Computed effects of antibody Fv mutations on binding to an Entamoeba Ras family protein

Target, a Ras family protein from Entamoeba: MPDEKTYLLRSKLVGYTDSYDLYELFTGKLIPESQGCDYENFEFLIFDRKIICQVNATLHIEQCISNPSSIRGFQILFCIYDVNDKESIQFLKVQIPFIHQKCQLTKIVVIGITDGSESSVVTEQDIIEMTLNYKFYHLKLNANDNKKEMLQKYCLGYLLQNDSEFKVFYDTHIQEVNKSYGGLKSIEPHKRSKVKSCVIV

Starting Fv, numbered sequentially along each chain: VH: EVKLEESGAELVRPGASVTLSCAASGYDFTSSQVHWVKQPPVGGLEWIGTLNPTFGRIAYNQNFKGRATLTADKSSSTAYMELRSLTSEDSAVYYCTRRLENLGPYASGIVMGYWGQGTSVTVSS VL: DIQMTQSPSSLSASLGGKVTITCQSSQDVRNLLGWYQHKPGKGPRLLIHYTSYLAPDIPSRFSGSGSGRDYSFSISNLEPEDTATYYCLQRSRRPRTFGAGTKLELK

Co-folded model of the target and the binder:
Amino acid sequence: MPDEKTYLLRSKLVGYTDSYDLYELFTGKLIPESQGCDYENFEFLIFDRKIICQVNATLHIEQCISNPSSIRGFQILFCIYDVNDKESIQFLKVQIPFIHQKCQLTKIVVIGITDGSESSVVTEQDIIEMTLNYKFYHLKLNANDNKKEMLQKYCLGYLLQNDSEFKVFYDTHIQEVNKSYGGLKSIEPHKRSKVKSCVIV
Amino acid sequence: EVKLEESGAELVRPGASVTLSCAASGYDFTSSQVHWVKQPPVGGLEWIGTLNPTFGRIAYNQNFKGRATLTADKSSSTAYMELRSLTSEDSAVYYCTRRLENLGPYASGIVMGYWGQGTSVTVSS
Amino acid sequence: DIQMTQSPSSLSASLGGKVTITCQSSQDVRNLLGWYQHKPGKGPRLLIHYTSYLAPDIPSRFSGSGSGRDYSFSISNLEPEDTATYYCLQRSRRPRTFGAGTKLELK
Repeated sequence: MPDEKTYLLRSKLVGYTDSYDLYELFTGKLIPESQGCDYENFEFLIFDRKIICQVNATLHIEQCISNPSSIRGFQILFCIYDVNDKESIQFLKVQIPFIHQKCQLTKIVVIGITDGSESSVVTEQDIIEMTLNYKFYHLKLNANDNKKEMLQKYCLGYLLQNDSEFKVFYDTHIQEVNKSYGGLKSIEPHKRSKVKSCVIV
Repeated sequence: EVKLEESGAELVRPGASVTLSCAASGYDFTSSQVHWVKQPPVGGLEWIGTLNPTFGRIAYNQNFKGRATLTADKSSSTAYMELRSLTSEDSAVYYCTRRLENLGPYASGIVMGYWGQGTSVTVSS
Repeated sequence: DIQMTQSPSSLSASLGGKVTITCQSSQDVRNLLGWYQHKPGKGPRLLIHYTSYLAPDIPSRFSGSGSGRDYSFSISNLEPEDTATYYCLQRSRRPRTFGAGTKLELK
């Protein structure tokens, strides 16, 4: 088991395209052609606690649906669509219900990938239709954006929502920061604003 | 209807290069990967590589890396494969292929479901 | 690279009969395996994807099964049009690799 000061979160990238394309998008690393590394670890410190986010991109969505035991250790599912391809979001509209039924994952984060232009054939209505029946987060990212801050945000949000020991630890350290600033309230912890908007809708 | 129309047969000399084309219609070309597959006269099919027009990524089979170049022209919805330094072992039928549509929980965006008719390349010695 | 050992390399069968073709992979391919029919002068035709799921417009007399490293493909109620070469394909790891093919002839 990990050290009690280390938190391991496993995440899975899924989408209608090749998982190696998704892996390179999130890690910035090529999978070796002859033998691939199936995942990449991203490490963060929150106060003195180490958080490891394992990003795994070698499994396909079909495996989530057909063999849920092969993915039970994953806490976060990053579902990818292309803002300039309606088939990519239609793929997710079809597949997310089956994933939810079979895998019962606690967090789904849907990511629309942009090319940096204002162009989008995926409409607000497409996004609304996808989000109406399921509690998940949605954001858009440029393909060239640094993914580490996004991963840290959702890993922290996951732990605060789903790990009571971590939440007590975190709240205690925020209180100590408040005392260090002479009783002034610290800046609010990184807000999980999408939890309210995504979970309800 | 999805169609992949491949260029015509090629007769080339050893050491030359050839560029094969695959004109796509019936779908948004930038929304789907294009794969290339070799069928030699003897032996089984061999995957050459994959071009993702949306993300600009290309993956090659190691056996073709450095000799094959995959490109695409979005304005004409056409994928290209250049093979360089041809030998008689490159004589084959070459296919372009595209993913199957998402028709259910087990249809992936990388299943090769639509195929061109093939381009015959003959390298004469 | 994942090696796909396809067996047999050829077979003959009678109309109305049944044949079974196997593929064994050198590594677990996690059910990410398809079956293709190939006839001369045409592009390959997808029959089965993800081990057992029929492609669109493929008759149910085609079937597939398997897991891990061991996969099977069967054609029942053989018809004259089934004369072809059949290939398995794994898409679990790059490069995607095909079996060597099975040439089926009907009497």

All structures and binding effects described here were computed, and none was observed experimentally.

(1) The starting Fv, the first template, received heavy-chain R57S + light-chain R30Y. Arg57 had formed a salt bridge with target Glu24, and Arg30 had rested against target Gln63. Predicted affinity stood below that of the template, which was retained. The variant could not be placed reliably, but losing positive charge may have been costly on this acidic surface.

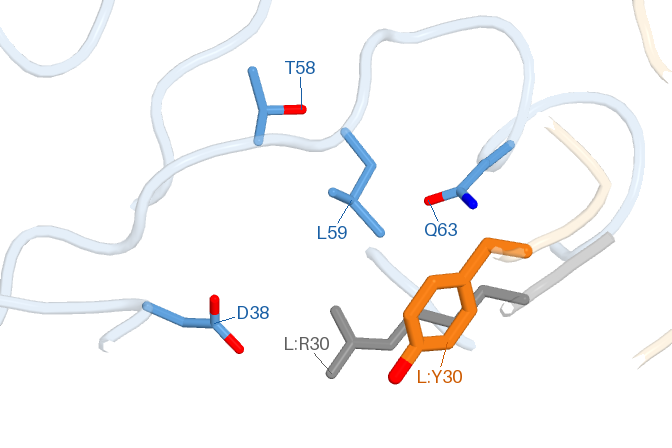
Light-chain R30Y near target Asp38, Thr58, Leu59 and Gln63, with the old side chain gray, the new one orange and target residues blue. The close-ups each come from a single predicted structure, whose polar contacts are dashed; a bond that most other predictions lack is treated as absent in the text.

(2) Heavy-chain G56R + N102H replaced a glycine without steady contacts and an asparagine lying against target Phe91. In short, much better binding was predicted, and the variant became the template. Arg56 met target Asp115, while His102 held no stable contact. Heavy-chain Phe55 gained target Leu22, and heavy-chain Gln33 lost its hydrogen bond to target Asp21. Charge attraction at Asp115 plausibly helped, although neither mutation was tested alone.

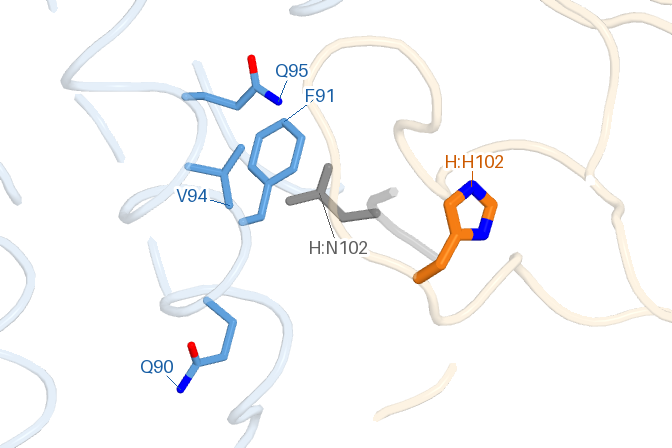
Heavy-chain N102H near target Gln90, Phe91, Val94 and Gln95.

(3) In heavy-chain F55L + light-chain R94T, Phe55 had nestled among target residues including Leu22, Leu25, Ile80 and Ile113, and Arg94 had formed salt bridges with target Asp18, Asp21 and Glu24. Here the mutations sharply lowered predicted binding and were dropped. Leu55 kept only Ile113, Thr94 grazed target Tyr20, and heavy-chain Asn52 lost hydrogen bonds. Leucine may have underfilled the hydrophobic patch.

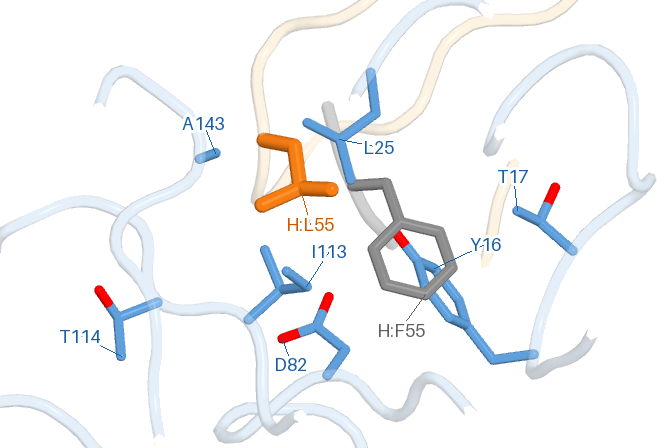
Heavy-chain F55L near target Thr17, Leu25, Asp82 and Ile113.

(4) Heavy-chain S31V + Y106K altered a serine hydrogen-bonded to target Asp85 and a tyrosine resting on target Ile65. When these entered the template, modelled binding was greatly weakened, so neither was kept. Val31 touched Asp85 without the hydrogen bond, and Lys106 found no steady partner. Each new side chain probably suited its neighbor less well.

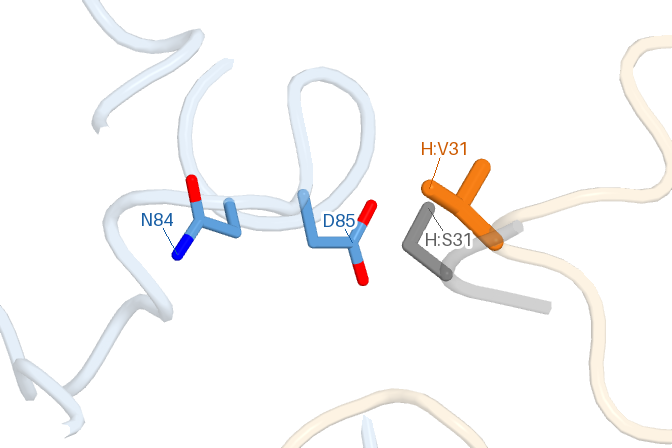
Heavy-chain S31V near target Asn84 and Asp85.

(5) In heavy-chain I110G + light-chain R94M, Ile110 had contacted target Thr17, and Arg94 had engaged target Asp18, Tyr20, Asp21 and Glu24. Introducing the pair raised predicted affinity, making this the template. Gly110 brushed target Tyr16 and Asp18, and Met94 brushed target Tyr20 and Glu33. In the heavy chain, Gln33 regained target Asp21 and Thr54 gained target Asn84 and Ile113, while Asn52 lost hydrogen bonds. Reduced bulk may have let the loops settle differently, offsetting the lost salt bridges.

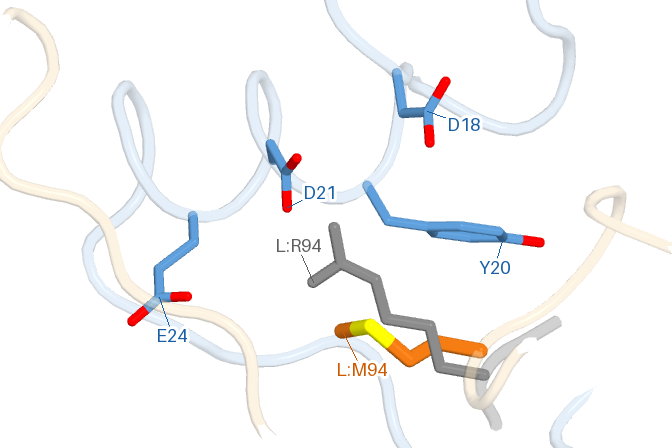
Light-chain R94M near target Asp18, Tyr20, Asp21 and Glu24.

(6) Heavy-chain R57D + Y106E replaced an arginine against target Glu24 and a tyrosine against target Glu62, Ile65 and Ser66. Computed affinity stood far below that of the template, which remained. No dependable binding geometry emerged; repulsion between the new carboxylates and the target glutamates was a plausible cause.

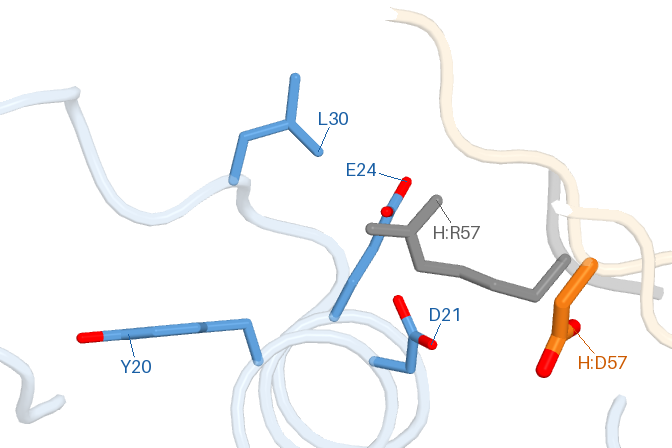
Heavy-chain R57D, overlaid on the template's pose, near target Tyr20, Asp21, Glu24 and Leu30.

(7) Heavy-chain H102D + Y106L changed a histidine skimming target Glu87 and the same tyrosine. The prediction, in brief, was much worse binding, and the variant was discarded. Its placement was uncertain, but Asp102 may have repelled Glu87, and leucine lacked tyrosine's broad aromatic face.

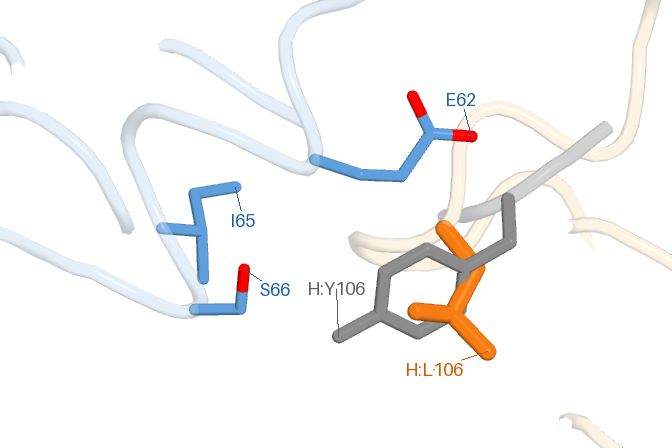
Heavy-chain Y106L near target Glu62, Ile65 and Ser66.

(8) Heavy-chain T30M + L100Y enlarged residues that had no persistent target contact. Here the changes strongly lowered predicted binding and were not retained. Met30 grazed target Asp82 and Asn84, Tyr100 stayed unengaged, and light-chain packing on target Glu62, Gln63 and Ser66 diminished. Added bulk may have shifted neighboring loops.

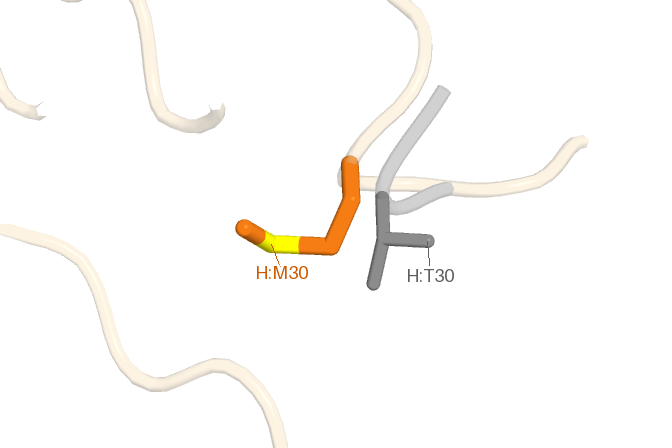
Heavy-chain T30M, with no target residue close enough to draw.

(9) In heavy-chain N52S + V111F, Asn52 had lightly touched target Thr17 and Asp82, and Val111 target Glu62. When both were introduced, predicted binding was severely weakened, and the template was retained. No reliable complex was obtained, and those marginal contacts did not explain the loss.

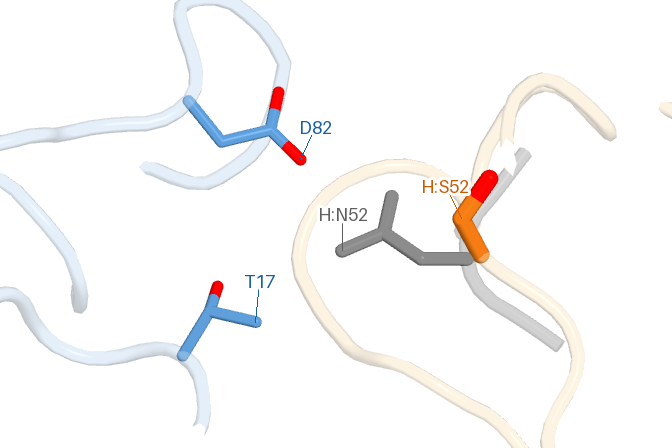
Heavy-chain N52S, overlaid on the template's pose, near target Thr17 and Asp82.

(10) Heavy-chain S31A + G109D replaced a serine against target Asn84 and a glycine sharing a backbone hydrogen bond with target Tyr16. Introducing them greatly lowered computed affinity, and both were dropped. Ala31 contacted target Asp85. Asp109 kept the backbone bond but pressed against target Tyr16 and Thr17 and approached Asp85, suggesting crowding and charge repulsion.

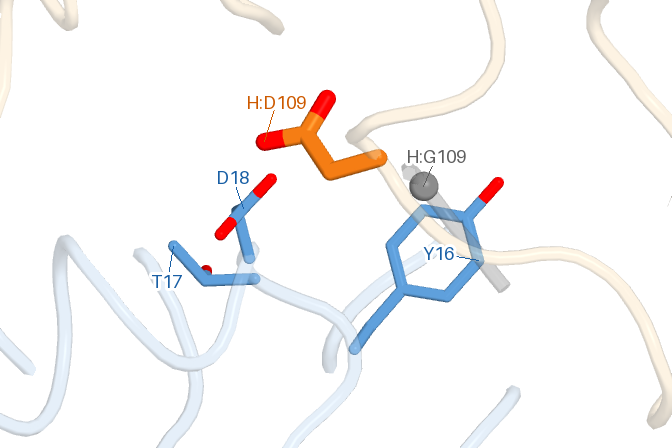
Heavy-chain G109D near target Tyr16, Thr17 and Asp18.

(11) In heavy-chain G104A + P105D, Gly104 had skirted target Phe91, and Pro105 target Glu62, Ile65, Phe91 and Gln95. Expected affinity stood far below that of the template, which was kept. The binding mode was unresolved; replacing a glycine–proline pair may have distorted the loop.

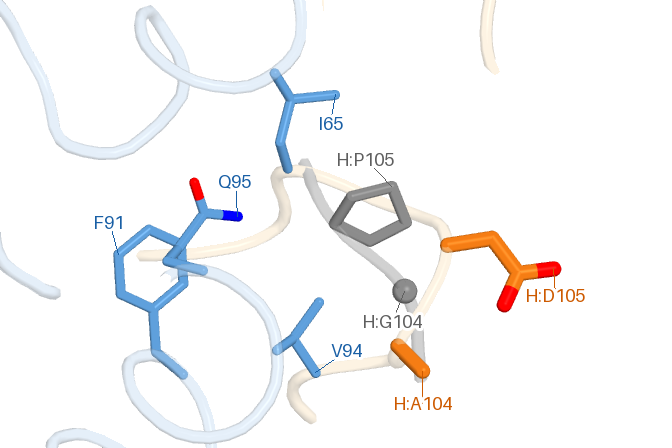
Heavy-chain G104A + P105D near target Ile65, Phe91, Val94 and Gln95.

(12) In heavy-chain S108F + light-chain L32V, Ser108 had hydrogen-bonded to target Glu62, and Leu32 had lain against target His60, Glu62 and Gln63. Put briefly, far worse binding was expected, and neither mutation advanced. No trustworthy arrangement was found. Phenylalanine lacked the bonding hydroxyl and may have been too large, while valine may have been too short.

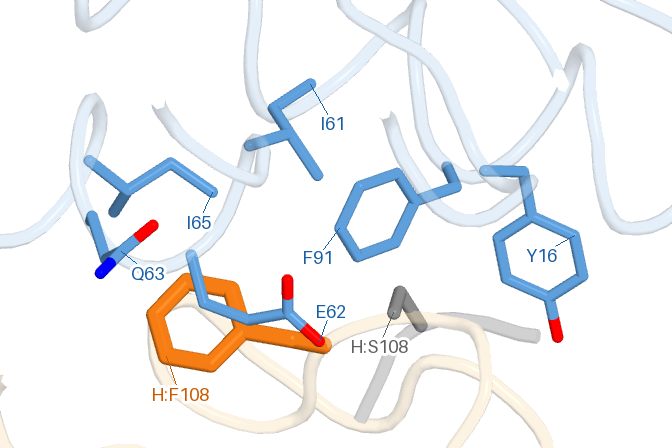
Heavy-chain S108F, overlaid on the template's pose, near target Tyr16, Ile61, Glu62 and Ile65.

(13) Heavy-chain G110M + light-chain L32I changed a glycine brushing target Tyr16 and Asp18, and the same leucine. Here the pair steeply lowered modelled binding and was set aside. Met110 contacted target Thr17 and Asp18, and Ile32 retained only target His60. The heavy-chain Gly109 bond to Tyr16 and the light-chain Arg91 salt bridge to Asp18 disappeared, possibly displaced by methionine.

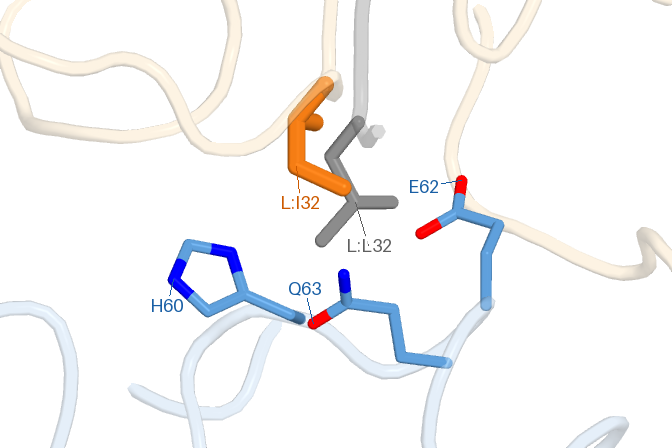
Light-chain L32I near target His60, Glu62 and Gln63.

(14) Heavy-chain P53R + light-chain L54R replaced residues without stable target contacts. When they were introduced, predicted binding improved, and the variant became the template. Neither arginine engaged the target steadily. Heavy-chain Ser32 gained a hydrogen bond to target Asp82, while other contacts lapsed, including the heavy-chain Lys74 salt bridge to target Asp115. Contacts alone did not explain the gain; longer-range attraction to the acidic surface may have contributed.

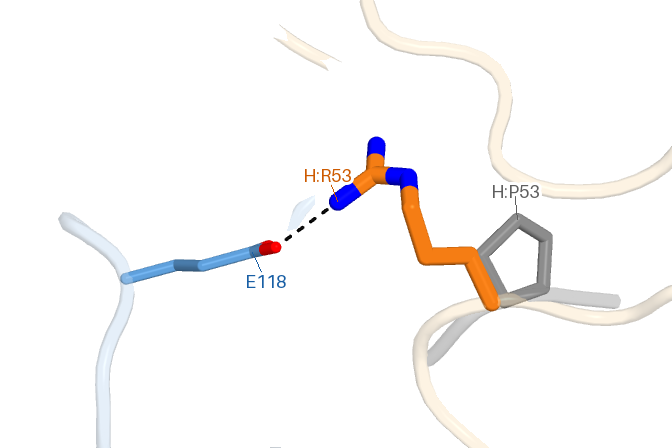
Heavy-chain P53R near target Glu118.

Variant 14 was the best overall and was predicted to bind far better than the starting Fv. It carried heavy-chain P53R + G56R + N102H + I110G and light-chain L54R + R94M.

Final sequence: VH: EVKLEESGAELVRPGASVTLSCAASGYDFTSSQVHWVKQPPVGGLEWIGTLNRTFRRIAYNQNFKGRATLTADKSSSTAYMELRSLTSEDSAVYYCTRRLEHLGPYASGGVMGYWGQGTSVTVSS VL: DIQMTQSPSSLSASLGGKVTITCQSSQDVRNLLGWYQHKPGKGPRLLIHYTSYRAPDIPSRFSGSGSGRDYSFSISNLEPEDTATYYCLQRSRMPRTFGAGTKLELK

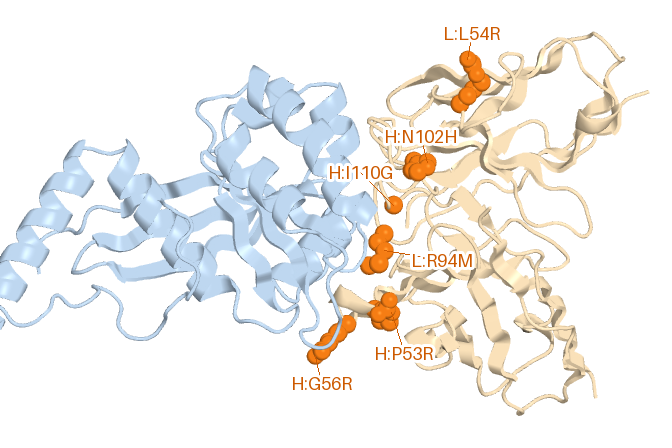
The final complex, with the target pale blue, the binder pale orange and side chains differing from the start as orange spheres.

Although paired mutations left individual effects uncertain, the predictions favored aromatic side chains at heavy-chain 55, against target Leu22, Leu25 and Ile113, and at heavy-chain 106, against target Ile65 and Ser66. They favored small heavy-chain residues nearby: Ser108 bonding to target Glu62, Gly109 bonding to the target Tyr16 backbone, and Gly110. Light-chain Leu32 fitted against target His60 and Gln63. Arginines suited the acidic surface, with heavy-chain 56, 57 and 99 meeting target Asp115, Glu24 and Asp85, and light-chain 91, 93 and 96 together engaging target Asp18, Asp38 and Glu62, although light-chain Arg94 was dispensable. The predictions disfavored new acidic residues in the heavy-chain loops, loss of either aromatic ring, beta-branched residues at light-chain 32, and added bulk at heavy-chain 108–111.